# Designing a minibinder against an archaeal glutaredoxin

The target was a glutaredoxin from Candidatus Woesearchaeota.

Target sequence: MTLITLYTTKGCTKCPAAKKLCREVAEETGSGYEEVDLEEHMIEALQRQIASAPTIVINREVAFRSVVPTKQELMSKIKELSR

Starting minibinder sequence: SLSWKEKILIEIANLLAEVVKKNPAALKDLKKFVKKVWNEDLSAKEFKKLVSDFLKEFYKIIKESGDKKLAKKAEKKIAQIEKKVDEMVLLEEQ

Folding the sequences together gives this model.
Amino acid sequence: MTLITLYTTKGCTKCPAAKKLCREVAEETGSGYEEVDLEEHMIEALQRQIASAPTIVINREVAFRSVVPTKQELMSKIKELSR
Amino acid sequence: SLSWKEKILIEIANLLAEVVKKNPAALKDLKKFVKKVWNEDLSAKEFKKLVSDFLKEFYKIIKESGDKKLAKKAEKKIAQIEKKVDEMVLLEEQ
Repeated sequence: MTLITLYTTKGCTKCPAAKKLCREVAEETGSGYEEVDLEEHMIEALQRQIASAPTIVINREVAFRSVVPTKQELMSKIKELSR
Repeated sequence: SLSWKEKILIEIANLLAEVVKKNPAALKDLKKFVKKVWNEDLSAKEFKKLVSDFLKEFYKIIKESGDKKLAKKAEKKIAQIEKKVDEMVLLEEQ
């Protein structure tokens, strides 16, 4: 099962759009979805090279940093990383 | 790809990770610094100043602990960070 993890911060202006996109794509692909507050998991995130919001991780691979991708880009990346 | 500020934050966290494991006050100070970077829109000059101020405060906390071995390790890591920040800020200003 594919898992989409979205890292956010409280002050992140792009994050509402990222949440809407990730929820929609997770539903359409049957993927799991979780949101992580980057500030509450700060050191662990930085050690995994997650240093900005929004950051979209698919199964453990950082897929998109500081951007909200298009639906096509996100779905394509899920296929690539999930098999 | 990682931005220059992201690269610096990651490097700071990695270089100081073993230092902060031994000093909770230093860990709290590191977290405060990172949160500030994430929530403020900083120019290159402002970021460099913030890093410099953080590193001075961080070293003071470590030194006050009385652990001379840890303070020596922290001093070496701080020098590495300062050099990297100077290099990155110069590249971004060009």

All structures and binding effects described here were predicted from computer models of the interface, and none was measured.

## 1. Positions 1 and 31

The first variant changed the binder's S to G at position 1 and K to P at position 31. Predicted affinity fell far below that of the starting design, which served as the reference. S1 had only grazed target R65, whereas K31, in the second helix, had rested against target M42. The variant could not be placed reliably on the target. Proline lacks the backbone NH that a helix needs, making it the likelier cause, although neither mutation was tested alone.

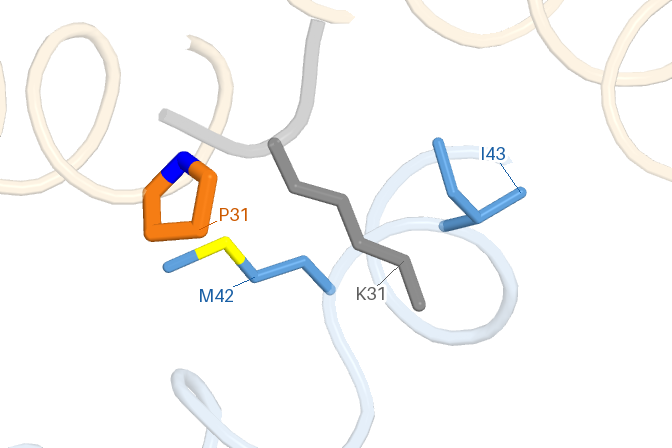
K to P at binder position 31, with the old side chain in gray, the new one in orange and target M42 and I43 in blue. The close-ups each come from a single predicted structure, whose polar contacts are dashed; the text goes by what most predictions agree on, which may be fewer bonds.

## 2. Positions 6 and 9

With E to D at position 6 and L to F at position 9, both in the first helix, the binder was expected to be much weaker. E6 had lain against target A51 and S52 and hydrogen-bonded to S52, while L9 had brushed target L46 and A51. No dependable binding arrangement emerged. The shorter aspartate may have fallen short of S52, or the phenyl ring may have crowded the interface.

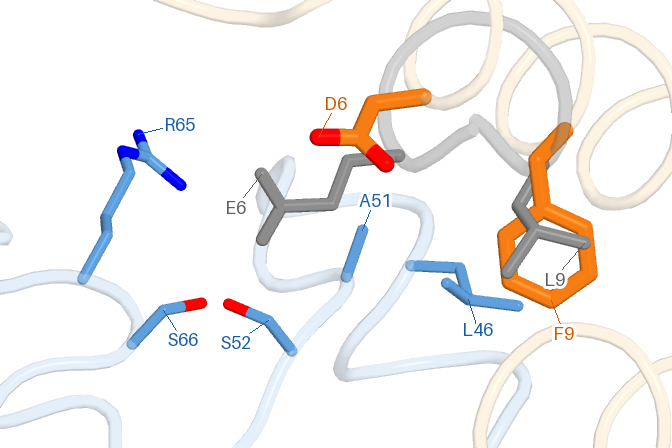
E to D at position 6 and L to F at position 9, near target L46, A51, S52, R65 and S66.

## 3. Positions 14 and 38

This variant combined N to H at position 14 with W to F at position 38. It underperformed badly in silico, and its placement on the target was uncertain. N14 had made only marginal contact with target Q47. W38, in the second helix, had touched target T9, L38, E39, M42, L46 and A51 and hydrogen-bonded to the A51 backbone. Phenylalanine is smaller and lacks the indole NH donor, a plausible explanation, though histidine may have contributed.

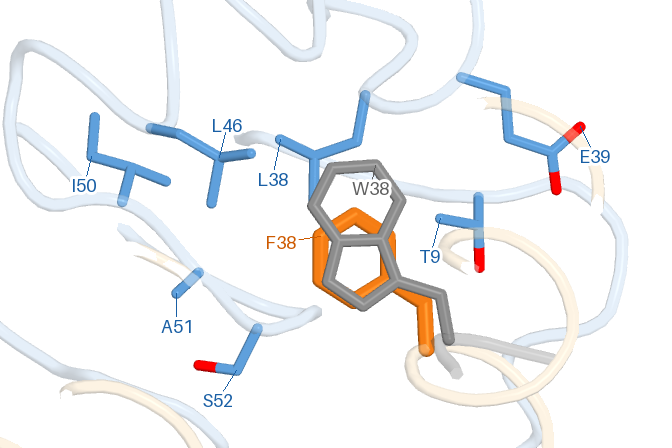
W to F at position 38, among target residues including T9, L38, E39, L46 and A51.

## 4. Position 2

Changing L to A at position 2 lowered predicted affinity. In the binder's N-terminal loop, L2 had leaned on R65 in a target strand, and alanine kept no lasting contact. Arginine has a hydrocarbon stem beneath its charged tip, which leucine could probably reach and a lone methyl group could not.

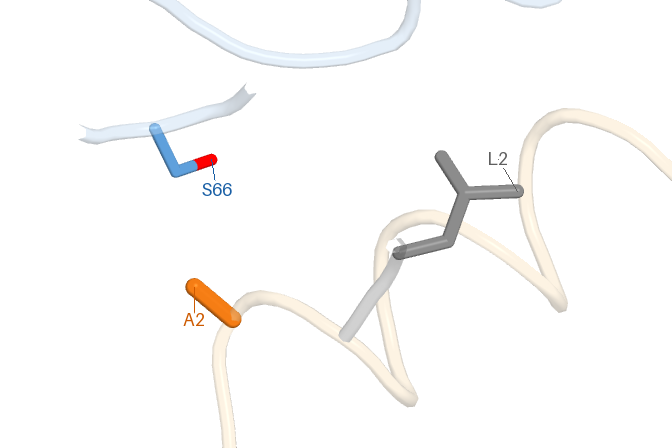
L to A at position 2, near target S66, with the old binder laid onto the new pose.

## 5. Positions 10 and 35

The next mutations were I to V at position 10 and K to I at position 35. Predicted affinity rose, and this variant became the reference. In the first helix, V10 kept isoleucine's contact with target Q49 but gave up the one with A51. In the second, I35 retained lysine's contact with target E39 and also reached M42. Binder L2 additionally met target Q49. Better nonpolar cover for M42 may have helped, but the gain could not be assigned to either mutation alone.

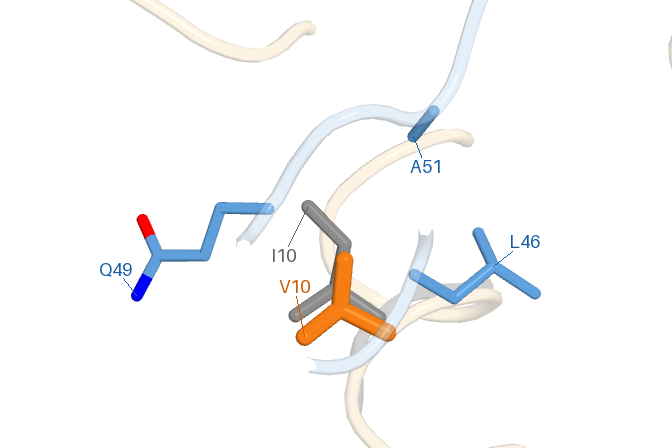
I to V at position 10, beside target L46, Q49 and A51.

## 6. Positions 2 and 35

Mutating L to R at position 2 and I to L at position 35 gave a much lower predicted affinity. L35 touched target E39 and M42, just as I35 had. At position 2, leucine's packing against target Q49 and R65 gave way to a hydrogen bond with Q49 and a positive charge close to R65. Repulsion between the arginines was the likeliest cause, although the altered shape at position 35 could not be excluded.

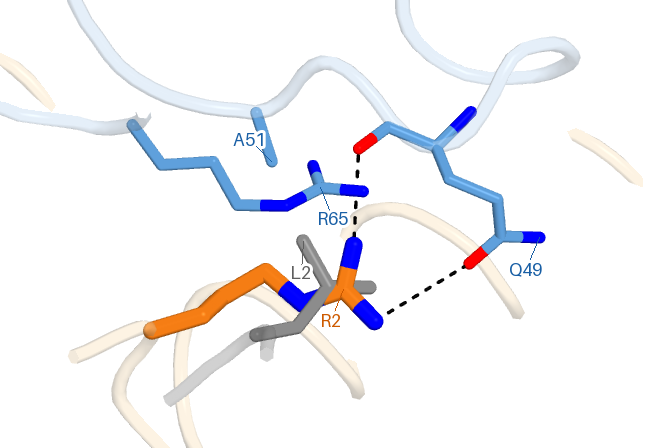
L to R at position 2, near target Q49, A51 and R65.

## 7. Position 20

The variant with V to A at position 20 was expected to be a weaker binder than the reference. V20, in the first helix, had lightly touched target I43, and alanine made no persistent contact. Even this marginal nonpolar contact may have been useful, or valine may have supported the packing of the binder's own helices.

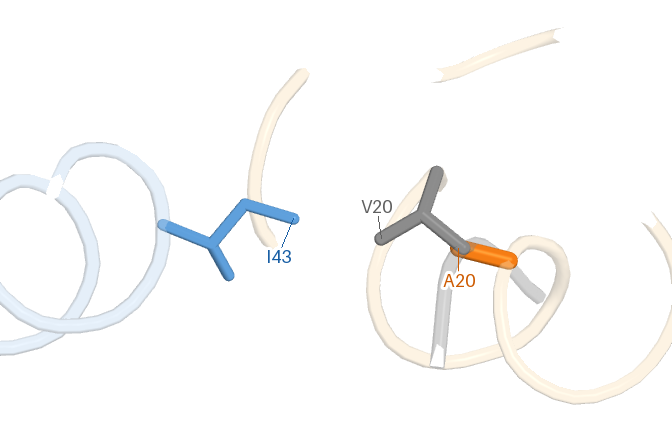
V to A at position 20, near target I43.

## 8. Position 39

Predicted affinity was essentially unchanged by N to A at position 39, and the reference was kept. Binder N39 had hydrogen-bonded to target E39 in the starting design, but in the current reference it only skimmed target G11. Alanine lost that touch, which apparently had contributed little.

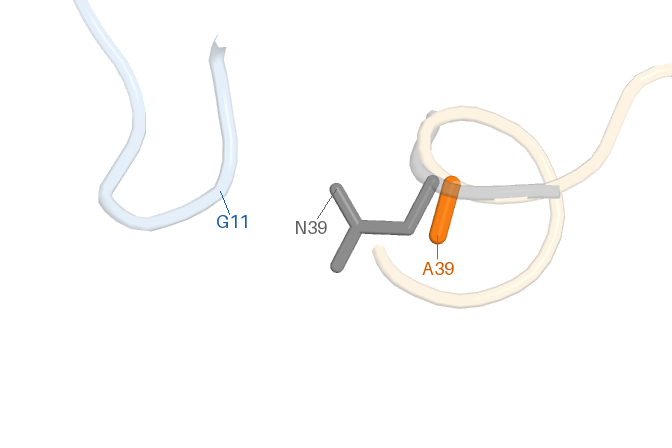
N to A at position 39, near target G11.

## 9. Position 6

Replacing E with K at position 6 made predicted affinity fall sharply. Lysine still lay against target A51, but the hydrogen bond to S52 disappeared, and a new contact between binder V10 and target L46 did not make up for it. Glutamate accepts hydrogen bonds, whereas charged lysine can only donate them. Together with the earlier aspartate variant, this suggested that the site needed an acceptor with glutamate's reach.

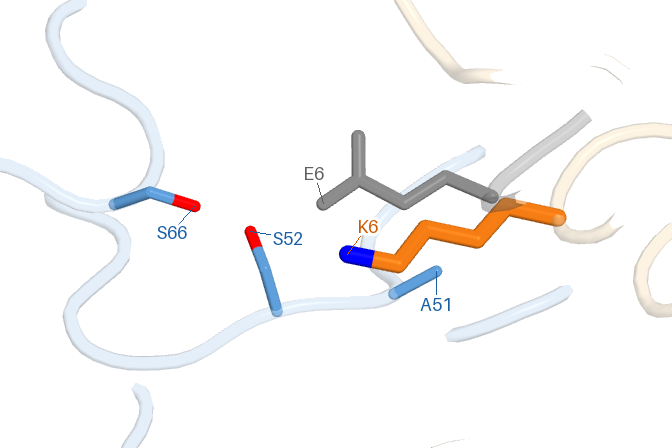
E to K at position 6, beside target A51, S52 and S66.

## 10. Position 10

With V to S at position 10, the binder underperformed the reference by a wide margin in silico. Serine kept valine's contact with target Q49 and added a hydrogen bond to the backbone of target L46, while binder N14 settled against target Q47. However, binder W38 lost both its contact with target M42 and its hydrogen bond to the A51 backbone. A small polar residue seemed to shift the interface at the tryptophan's expense, whereas isoleucine and valine had both preserved those interactions.

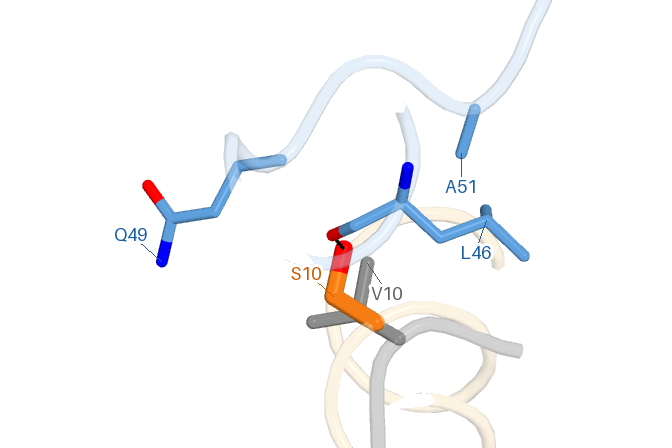
V to S at position 10, beside target L46, Q49 and A51.

## 11. Position 15

The mutation L to N at position 15 raised predicted affinity, and the variant became the reference, carrying N15 alongside V10 and I35. Neither leucine nor asparagine at this first-helix position had a stable contact with the target. The contacts therefore did not explain the gain, and any effect was presumably indirect.

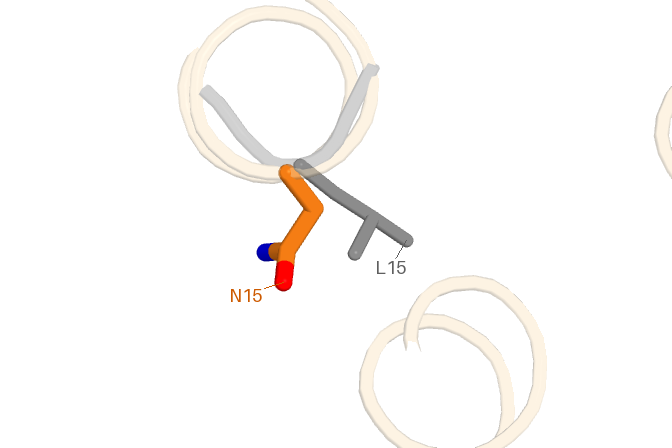
L to N at position 15, with no target residue close enough to be drawn.

## 12. Position 34

A much weaker binder was predicted for V to R at position 34. From the second helix, V34 had packed against target M42 and L46, whereas arginine kept only M42. Binder V10 gained contact with target L46 and binder L30 with M42, but three other interactions vanished: binder E6 with target S52, binder L27 with target I43, and binder I35 with target E39. A long, charged side chain probably fitted this nonpolar patch poorly and displaced the binder.

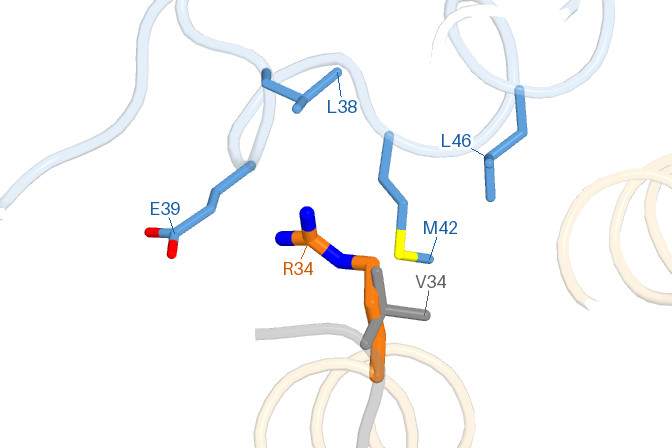
V to R at position 34, near target L38, E39, M42 and L46.

## 13. Position 21

Exchanging K for R at position 21 left predicted affinity about level, so the reference stood. Neither side chain engaged the target consistently from this spot in the first helix. The mutation also preserved the positive charge, so it probably altered little.

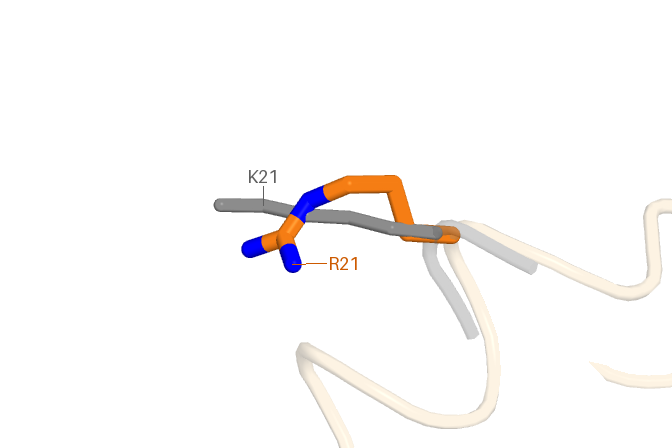
K to R at position 21, with no target residue within drawing range.

## 14. Positions 41 and 60

A variant with D to G at position 41 and K to R at position 60 performed much like the reference in silico and was not carried forward. Position 41 lay in a loop and position 60 in the third helix. Neither had a sustained target contact before or after mutation, consistent with the neutral result.

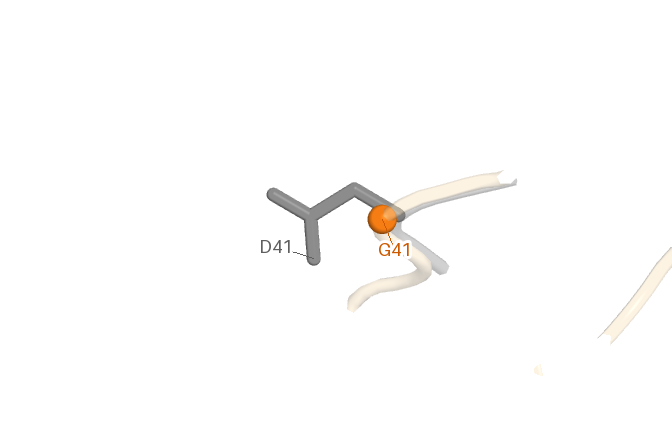
D to G at position 41, with no target residue near enough to show.

## 15. Positions 8 and 79

Predicted affinity was lower with I to L at position 8 and A to V at position 79. These sites, in the first and fourth helices, made no regular contact with the target in either design, so the interface offered no explanation. Altered packing within the binder was possible, especially as valine is bulkier than alanine and less favorable in helices, but the two effects were not separated.

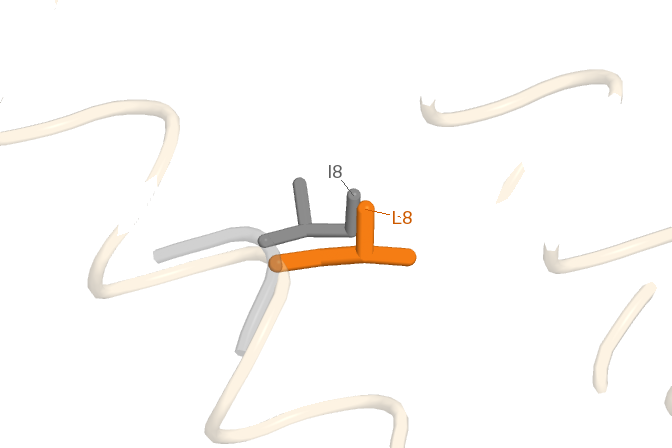
I to L at position 8, with no target residue close enough to appear.

## 16. Position 38

Substituting the binder's W with K at position 38 was expected to weaken binding. Lysine kept a hydrogen bond to the backbone of target A51 but lost tryptophan's packing against target T9, L38, E39, M42 and A51. Binder E6 also lost its bond to target S52, and binder I35 its contact with target E39, although binder V10 gained target L46. A donor alone apparently could not replace the broad ring. Since the phenylalanine variant had also fared poorly, the site probably favored tryptophan's combination of size and donor.

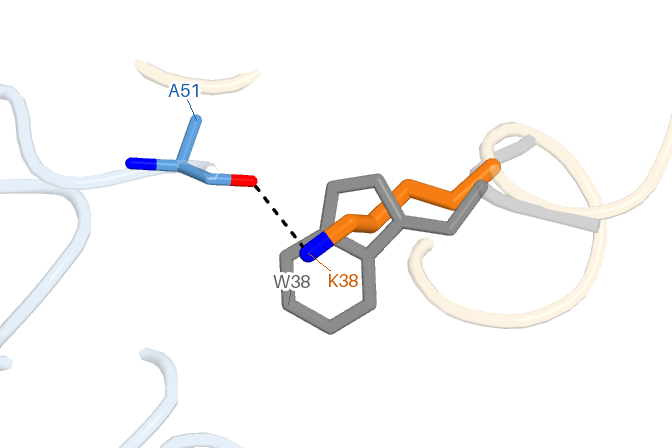
W to K at position 38, beside target A51, with the old binder superimposed on the new pose.

## 17. Position 25

After A to K at position 25, predicted affinity neither rose nor fell appreciably, and the reference remained. Neither residue held a contact with the target from this part of the second helix, so the added length and charge presumably had little to act on.

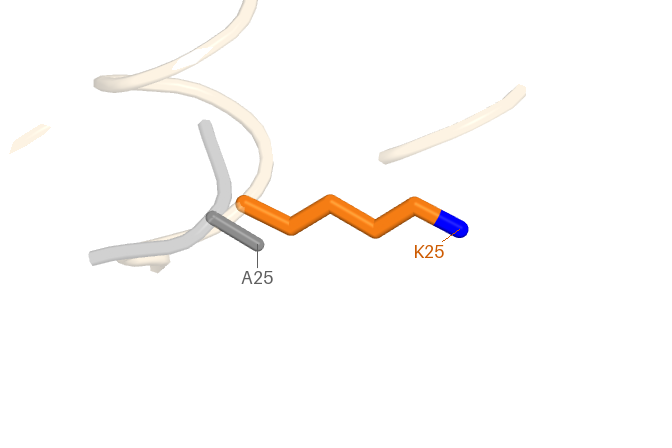
A to K at position 25, with no target residue in drawing range.

## 18. Positions 67 and 90

Pairing D to N at position 67 with L to A at position 90 gave about the same predicted affinity, and the mutations were not retained. One removed a charge from a loop and the other trimmed a nonpolar side chain in the fourth helix. Neither position had a stable target contact in either form.

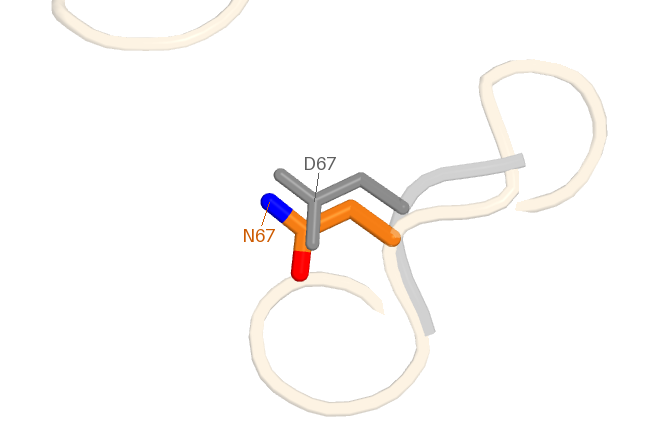
D to N at position 67, with no target residue close enough to show.

## The resulting design

The best design overall was variant 11, which carried I to V at position 10, L to N at position 15 and K to I at position 35. Its predicted affinity was higher than that of the starting design, and its interface was modelled with confidence.

Final sequence: SLSWKEKILVEIANNLAEVVKKNPAALKDLKKFVIKVWNEDLSAKEFKKLVSDFLKEFYKIIKESGDKKLAKKAEKKIAQIEKKVDEMVLLEEQ

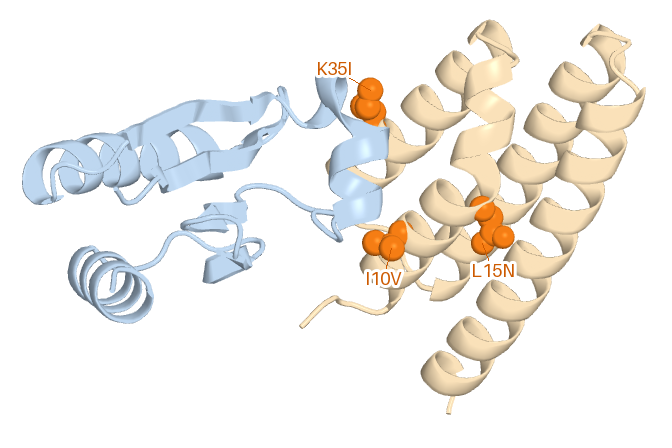
The whole final complex, with the target in pale blue, the binder in pale orange and the side chains that differ from the start as orange spheres.

## What the predictions favor for this target

The predictions favored nonpolar cover for the target helix bearing M42, I43 and L46. Binder V34 covered M42 and L46, I35 met E39 and M42, and K31 also rested on M42. Binder L27 and L30 lay against I43 and A13 against L46, though these three were never varied. The broadest contact came from binder W38, whose large ring spanned target T9, L38, E39, M42 and A51 while donating a hydrogen bond to the A51 backbone.

Along the neighboring target loop, the models preferred glutamate at binder position 6 to bond with S52, and a branched nonpolar residue at position 10 against Q49. Leucine suited position 2, where it reached target Q49 and R65. At the margins, valine was preferred to alanine at binder position 20, and asparagine to leucine at position 15, the latter for reasons the contacts did not reveal.

The predictions argued against positive charge at binder positions 6, 34 and 38, serine at position 10, and alanine at position 2. Arginine near target R65 and proline in the second helix also looked unfavorable, though each was tested only in a pair. New hydrogen bonds did not rescue variants that lost nonpolar packing. Most mutations away from the interface made little difference, but those that mattered went in both directions, so such positions could not be assumed neutral.